# Changing a minibinder against PqqD

The target was the bacterial pyrroloquinoline quinone biosynthesis peptide chaperone PqqD.

Target sequence: MSTIENHARPRLVRGVRLRWDDLRKLHWLLIPEGALQLNSTAAAILALCNGERTLNAIAAELQKQYQGENVVEDVRHLLSRISKRGLLIVEGIEPEPLPPTEKSNFSSGADLN

Starting binder: SEEELDRANGYIPRRRLRRIAYAVLREHRRRVREEGMSPRQARRDLEREHGSEYFAWLDAYEQ

Here is the predicted structure of the unmutated complex.
Amino acid sequence: MSTIENHARPRLVRGVRLRWDDLRKLHWLLIPEGALQLNSTAAAILALCNGERTLNAIAAELQKQYQGENVVEDVRHLLSRISKRGLLIVEGIEPEPLPPTEKSNFSSGADLN
Amino acid sequence: SEEELDRANGYIPRRRLRRIAYAVLREHRRRVREEGMSPRQARRDLEREHGSEYFAWLDAYEQ
Repeated sequence: MSTIENHARPRLVRGVRLRWDDLRKLHWLLIPEGALQLNSTAAAILALCNGERTLNAIAAELQKQYQGENVVEDVRHLLSRISKRGLLIVEGIEPEPLPPTEKSNFSSGADLN
Repeated sequence: SEEELDRANGYIPRRRLRRIAYAVLREHRRRVREEGMSPRQARRDLEREHGSEYFAWLDAYEQ
């Protein structure tokens, strides 16, 4: 998988869940292989990754809420990291990159910090 | 150091997450059965003490 294009429509793979912990003010990406802590920006981006929006449209939506420069590249960078973990499906590249959730999923969770 | 703690808290792999989650669940059962706490209150207390990710993960993937 090369660079995620501006017109691609990314979506999270099935079985992944976003959760907000209001007591600790933490965002979590829950997956069968464990739990991944997210900052608020990453959680907002991934909440929009349902296959309905292009990368450009995701960035435009975030631009309304967040002050910042080069929001498109920030979105691309995060989505590239999530894709490297096998958690993202990008329009136009089918079948899904993630095999059934057994032994192969253990290897994708170790690299994100 | 704080960087090491941040790195350690960024991802919880399944084996470690399940071990802690079932320990928290075991304490929940003990508080309900032995101390007479309501299940809802015991869960809220344990989420405050340990974080909400353990019950949330169990709800999603083990039940």

Every structure and binding outcome here was predicted by computation, not measured.

## Gly10 to Ala, Arg14 to Trp, Glu49 to Leu, Glu53 to Asp

We began with the starting binder as the incumbent, the design to beat. Its Gly10 paired backbones with the target's Gln37, while Arg14 engaged target Pro32 and Glu33. Its Glu49 grazed target Arg24, and Glu53 lay against target Trp28, near Asp21.

Predicted affinity decreased sharply. No reliable binding arrangement emerged, so no single change could be blamed.

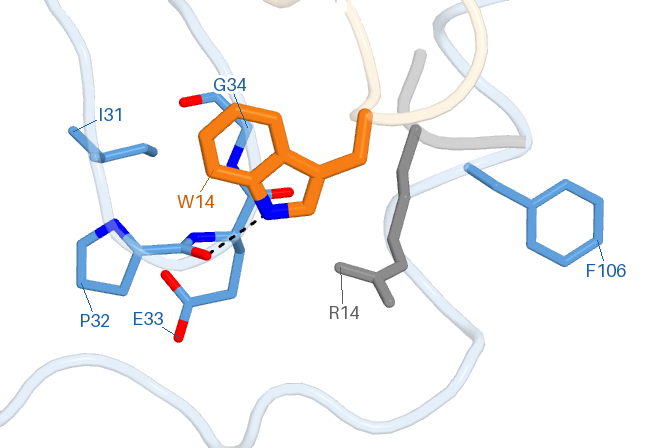
Arg14 to Trp near target Pro32 and Glu33, with the old side chain gray, the new one orange and target residues blue. In every panel, a dashed line is a polar contact in that particular model; the discussion ignores those that don't recur across predictions.

## Arg7 to Leu, Tyr61 to Leu

The binder's Arg7 had no lasting contact. Its Tyr61 nestled against target Gly15, Leu30, Ile31 and Pro32, hydrogen-bonding to the backbone there.

The calculation disfavored this mutant. The binder shifted, and although Leu7 paired backbones with target Asn39, Leu61 only brushed target Pro32. Losing tyrosine's ring and hydroxyl probably outweighed the gain.

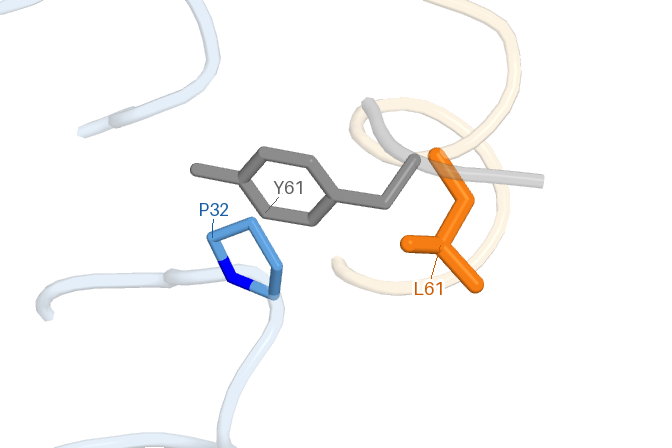
Tyr61 to Leu beside target Pro32, with the old binder superimposed on the new pose.

## His28 to Tyr, Trp57 to Tyr

The binder's His28 made no consistent contact, whereas Trp57 hydrogen-bonded to the target backbone at Ile31 and Gly34.

This pair was predicted to be severely damaging. The complex could not be modelled convincingly; position 57, being at the interface, was the likelier culprit.

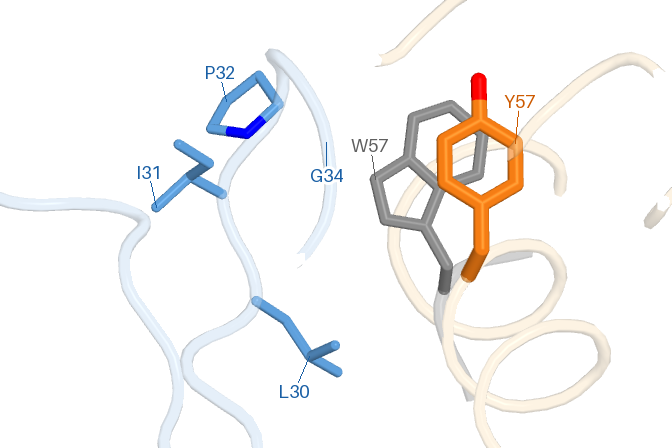
Trp57 to Tyr, overlaid on the earlier pose near target Ile31 and Gly34.

## Arg14 to Glu, Glu53 to Ile

Recall that binder Arg14 bonded to the backbone of target Pro32 and Glu33, and binder Glu53 touched target Trp28 near the similarly charged Asp21.

Predicted affinity increased, and this mutant became the incumbent. In a shifted pose, Glu14 kept only the Glu33 contacts, while Ile53 covered target Trp28 and Leu30. Trading charge repulsion for hydrophobic contact plausibly helped, though neither change was tested alone.

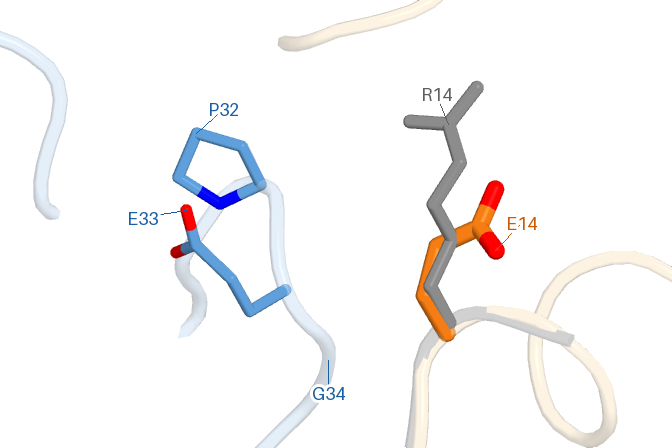
Arg14 to Glu near target Pro32 and Glu33, with the old binder superimposed on the new pose.

## Arg48 to Gln, Ile53 to His

The binder's Arg48 skimmed target Leu23, and Ile53, as we just saw, rested on target Trp28 and Leu30.

These changes were predicted to weaken binding. Gln48's backbone bonded to target Arg24, but His53 retained only Trp28, suggesting that a more polar ring suited this patch less well.

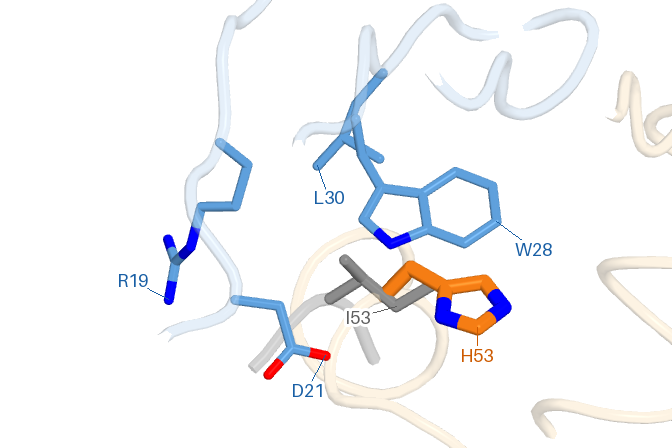
Ile53 to His near target Asp21, Trp28 and Leu30.

## Arg48 to Asp, His50 to Tyr, Ser52 to Phe, Tyr61 to Val

Here binder Arg48 grazed target Leu23, His50's backbone bonded to target Arg24, and Ser52 bonded to target Trp20's backbone. Tyr61 occupied its niche beside target Gly15.

The calculation strongly disfavored the combination and found no dependable pose. Removing Tyr61 was one plausible cause among several.

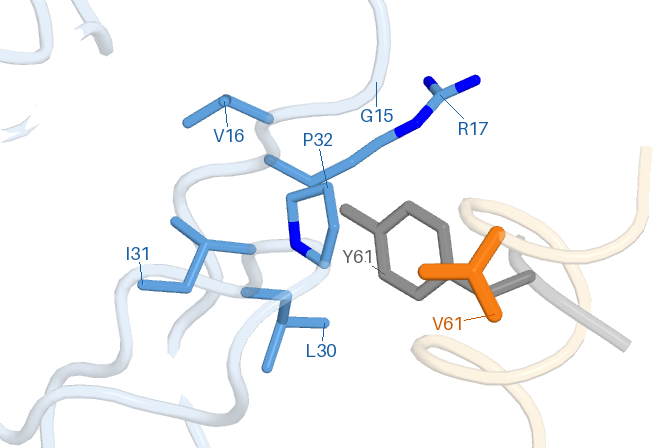
Tyr61 to Val near target Gly15, Leu30 and Pro32.

## Glu3 to Asn, Asp6 to Gln, Gly10 to Tyr, Tyr11 to Trp

At the binder's other end, Glu3 had no regular partner and Asp6 brushed target Arg85. Gly10 paired with target Gln37, while Tyr11 bonded to target Glu33's backbone and touched Ala35 and Leu36.

Predicted affinity hardly moved, so the incumbent stayed. Gln6 reached target Asn113, Tyr10 leaned on target Gln37, and Trp11 covered more surface but lost the hydrogen bond. Perhaps gains and losses cancelled.

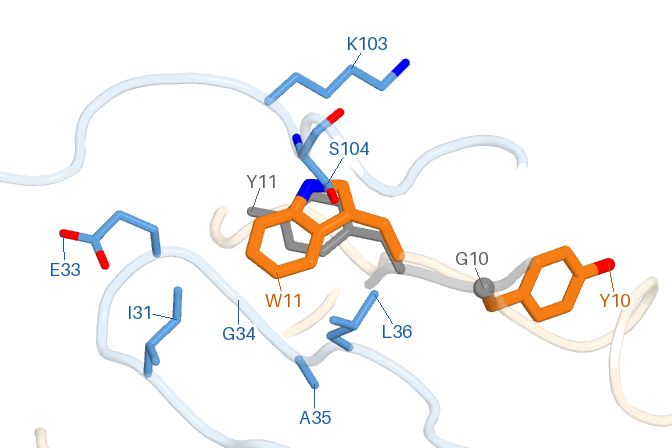
Tyr11 to Trp and Gly10 to Tyr, with target Glu33, Ala35 and Leu36.

## Ser52 to Thr, Ala60 to Gly

In the binder's fourth helix, Ser52 bonded to target Trp20's backbone and Ala60 sat against target Arg17.

Predicted affinity decreased. Thr52 preserved its bond, but Gly60 scarcely reached Arg17. Glycine probably cost both packing and helix stability.

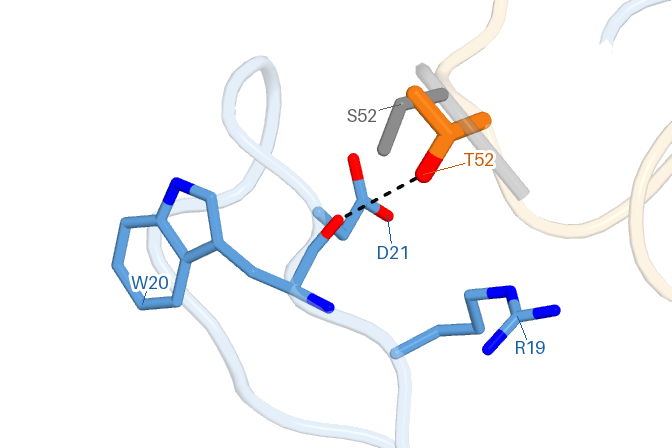
Ser52 to Thr beside target Arg19, Trp20 and Asp21.

## Asn9 to Tyr, Ile12 to Leu, Glu14 to Arg, Ala60 to Met

The binder's Asn9 grazed target Gln37 and Arg81, and Ile12 engaged target Trp28 and Ala35. Glu14 met target Glu33; Ala60 met target Arg17.

The calculation favored this mutant, making it the incumbent. Tyr9 touched little, Leu12 kept isoleucine's contacts, and Arg14 regained its bond to target Pro32. Met60 spanned target Val16, Arg17 and Leu30, while binder Trp57 gained contacts with Leu30 and Gly34. Fuller packing may have contributed, but the credit was shared.

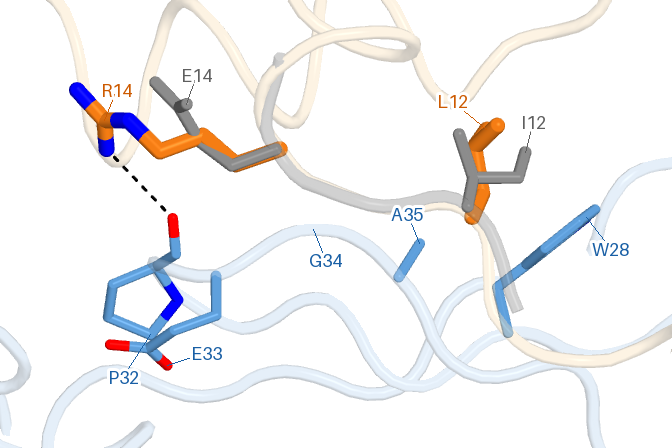
Ile12 to Leu and Glu14 to Arg, with target Trp28, Pro32 and Glu33.

## Gly10 to Ser, Pro13 to Ala, Ile53 to Thr, Met60 to Ile

On the binder's strand, Gly10 paired with target Gln37, and Pro13 skimmed target Glu33 and Gly34. Ile53 and Met60 covered the surface around target Leu30.

Predicted affinity fell steeply. The binder moved and its strand pairing slipped. Thr53 bonded to target Asp21, but neither it nor Ile60 reached Leu30. Both disruptions likely mattered.

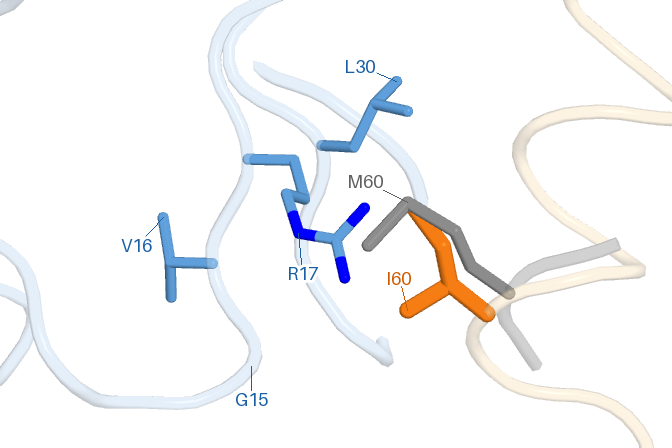
Met60 to Ile near target Val16, Arg17 and Leu30.

## Leu12 to Tyr, Tyr61 to Gln

The binder's Leu12 contacted target Trp28 and Ala35; Tyr61 bonded to the backbone of target Gly15 and Leu30.

This mutant was predicted to weaken binding greatly. Tyr12 kept leucine's contacts, but Gln61 merely grazed target Pro32. Apparently a polar group alone could not replace tyrosine.

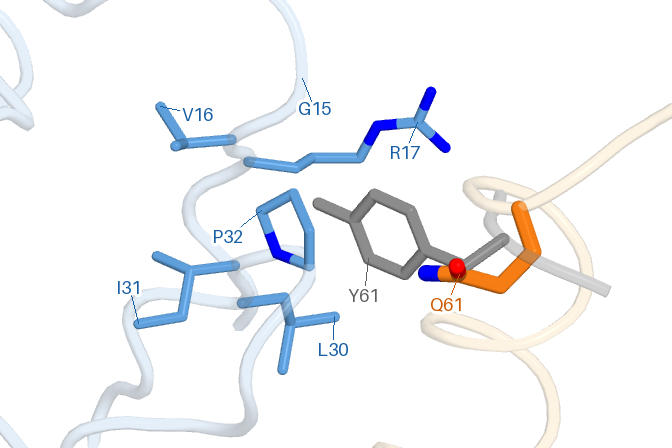
Tyr61 to Gln near target Gly15, Leu30 and Pro32.

## Trp57 to Tyr, Met60 to Ala

Both binder residues touched target Leu30, with Trp57 also bonding to target Ile31 and Gly34, and Met60 covering target Val16 and Arg17.

The pair was predicted to be damaging. Tyr57 bonded to target Pro32's backbone instead, and Ala60 kept only Arg17. Tyrosine probably could not reproduce tryptophan's hydrogen-bonding geometry.

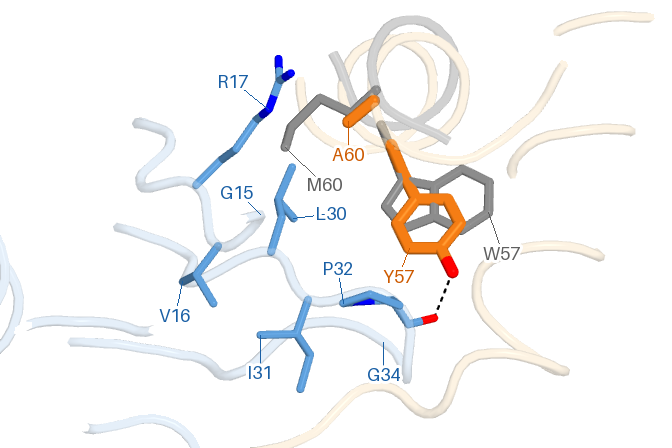
Trp57 to Tyr and Met60 to Ala, with target Arg17, Leu30 and Pro32.

## Arg7 to Trp, Leu12 to Ile

The binder's Arg7 still lacked a stable partner, while Leu12 engaged target Trp28 and Ala35.

The changes were predicted to be tolerated, without displacing the incumbent. Ile12 kept those contacts, and in a shifted pose Trp7 settled among target Leu36, Leu38, Leu78, Ile82 and Arg85. The contacts did not explain why so much packing brought no gain.

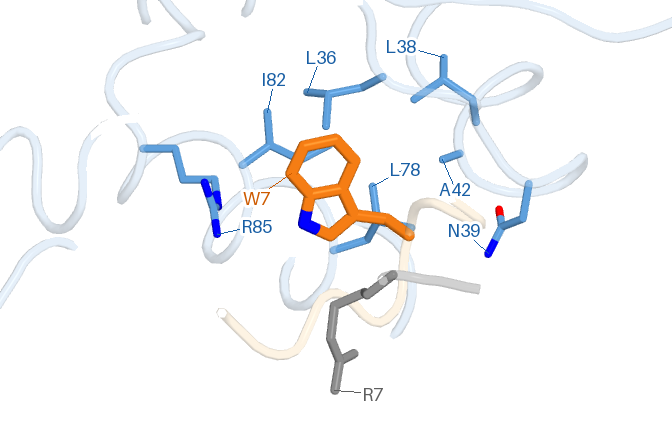
Arg7 to Trp near target Leu38, Leu78 and Ile82, with the old binder superimposed on the new pose.

## Tyr9 to Gln, Met60 to Asp

The binder's Tyr9 lightly touched target Gln37, and Met60 lay across target Val16, Arg17 and Leu30.

Predicted affinity dropped. Gln9 brushed target Arg81, and Asp60 formed a salt bridge with Arg17, but binder Trp57 lost target Leu30 and Gly34. A charge here may have disturbed the neighboring packing.

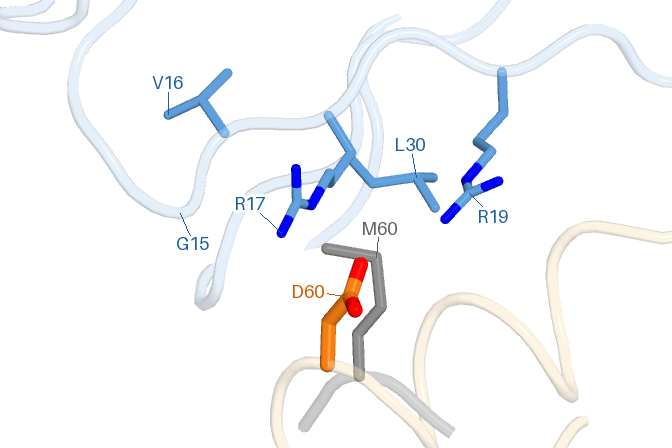
Met60 to Asp near target Arg17 and Leu30.

## Glu3 to Asp, Tyr9 to Asn, Arg16 to Lys, Met60 to Ala

The binder's Glu3 and Arg16 had no persistent contacts, and Tyr9 grazed target Gln37. Only Met60 was well engaged, around target Arg17.

Predicted affinity was essentially unchanged, and the incumbent remained. Of the new residues, only Ala60 steadily touched the target, at Arg17. Methionine thus seemed dispensable, which pointed to Trp57 to Tyr as the trouble in its earlier pairing with Met60 to Ala.

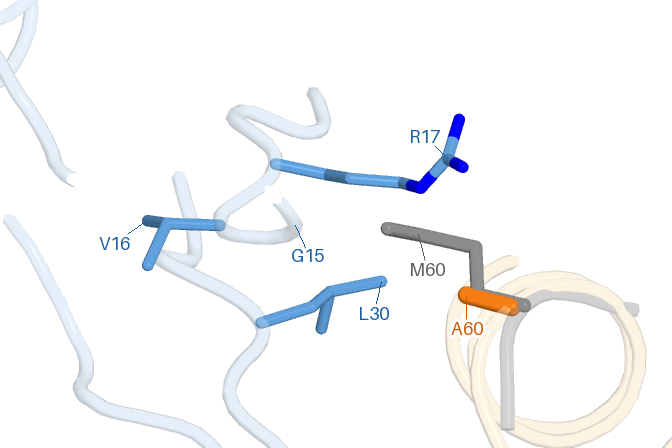
Met60 to Ala near target Val16, Arg17 and Leu30.

## Tyr11 to Phe, Ile20 to Val, Trp57 to Tyr, Met60 to Val

The binder's Tyr11 bonded to target Glu33's backbone and touched Leu36. Ile20 had no steady partner, while Trp57 and Met60 both met target Leu30.

The calculation heavily disfavored this mutant. Phe11 packed more widely but lost the hydrogen bond, and Tyr57, Val60 and even binder Ile53 missed Leu30. Replacing Trp57 was again a likely contributor.

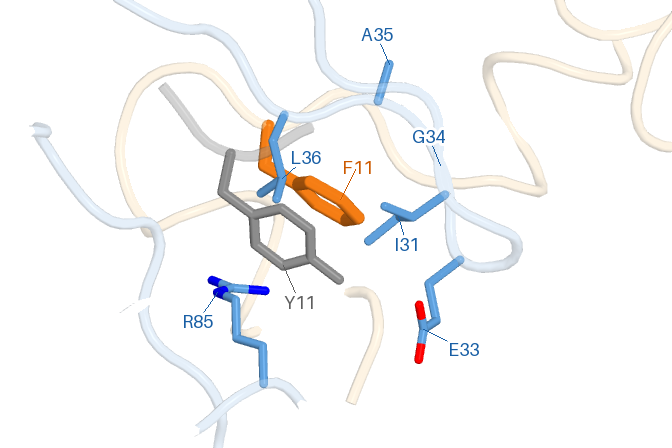
Tyr11 to Phe near target Glu33, Ala35 and Leu36.

## Arg14 to Asn, Trp57 to Ala

Both binder residues hydrogen-bonded to the target loop running from Ile31 to Gly34.

Replacing them was predicted to be highly damaging, and no credible complex resulted. Since position 14 had accepted glutamate, losing tryptophan was the stronger suspect.

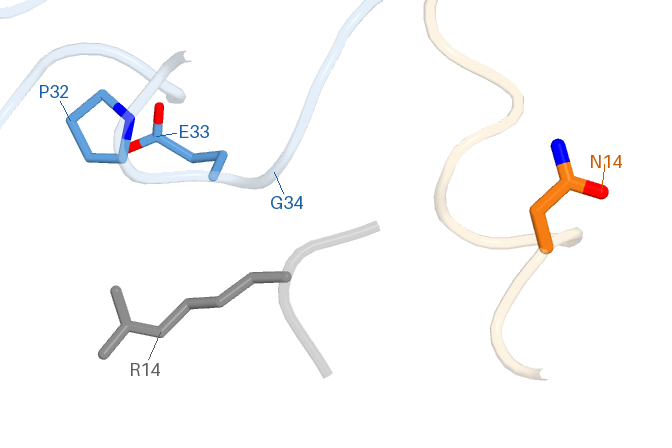
Arg14 to Asn, overlaid on the earlier pose near target Pro32 and Glu33.

## Arg7 to Ser, Gly10 to Ile

The binder's Arg7 remained unengaged, and Gly10 paired backbones with target Gln37.

These changes were predicted to strengthen binding and were kept. Ile10 preserved the pairing, the backbones of binder Ser7 and Ala8 bonded to target Asn39, and Tyr9 gained target Leu36 and Arg85. Isoleucine's preference for strands may have helped extend the pairing, although neither change was isolated.

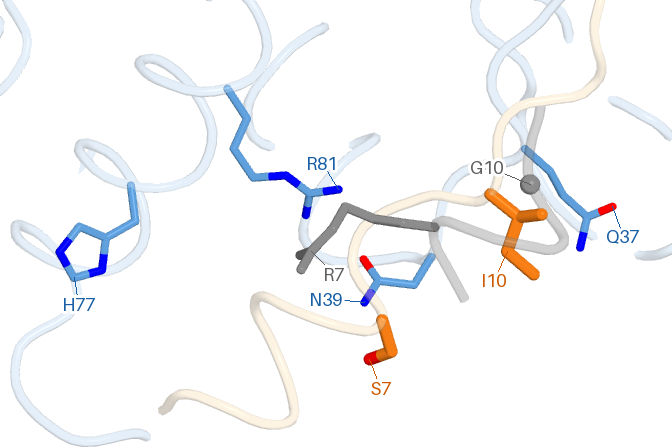
Gly10 to Ile and Arg7 to Ser, with target Gln37 and Asn39.

## What PqqD wanted from a binder

That mutant was the overall best, with a confidently modelled interface and predicted binding far stronger than at the start. It carried Arg7 to Ser, Asn9 to Tyr, Gly10 to Ile, Ile12 to Leu, Glu53 to Ile and Ala60 to Met.

Final binder: SEEELDSAYIYLPRRRLRRIAYAVLREHRRRVREEGMSPRQARRDLEREHGSIYFAWLDMYEQ

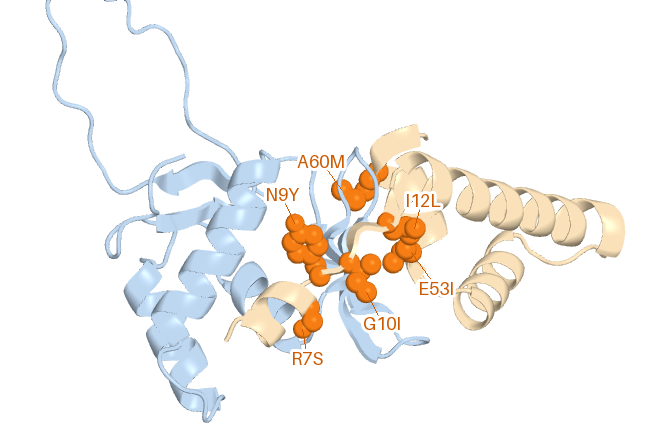
The final complex, with the target pale blue, the binder pale orange and side chains differing from the start as orange spheres.

So what did the predictions favor? First, a binder strand and its flanking residues paired with the target backbone from Glu33 to Asn39. Tyr11 supplied a hydrogen bond, leucine or isoleucine at 12 covered target Trp28, and Tyr9 ultimately lay among target Leu36, Leu38, Leu78 and Ile82.

Second, they favored a largely hydrophobic helix face around target Leu30: isoleucine at binder position 53, methionine or alanine at 60, and above all Trp57 and Tyr61, whose rings combined packing with hydrogen bonds to the target backbone.

They disfavored every mutant that replaced Trp57 or Tyr61, swapped Ile53 for a polar residue, or put glycine, aspartate or a beta-branched residue at 60, although those changes always came with others. And extra contact alone did not guarantee higher predicted affinity.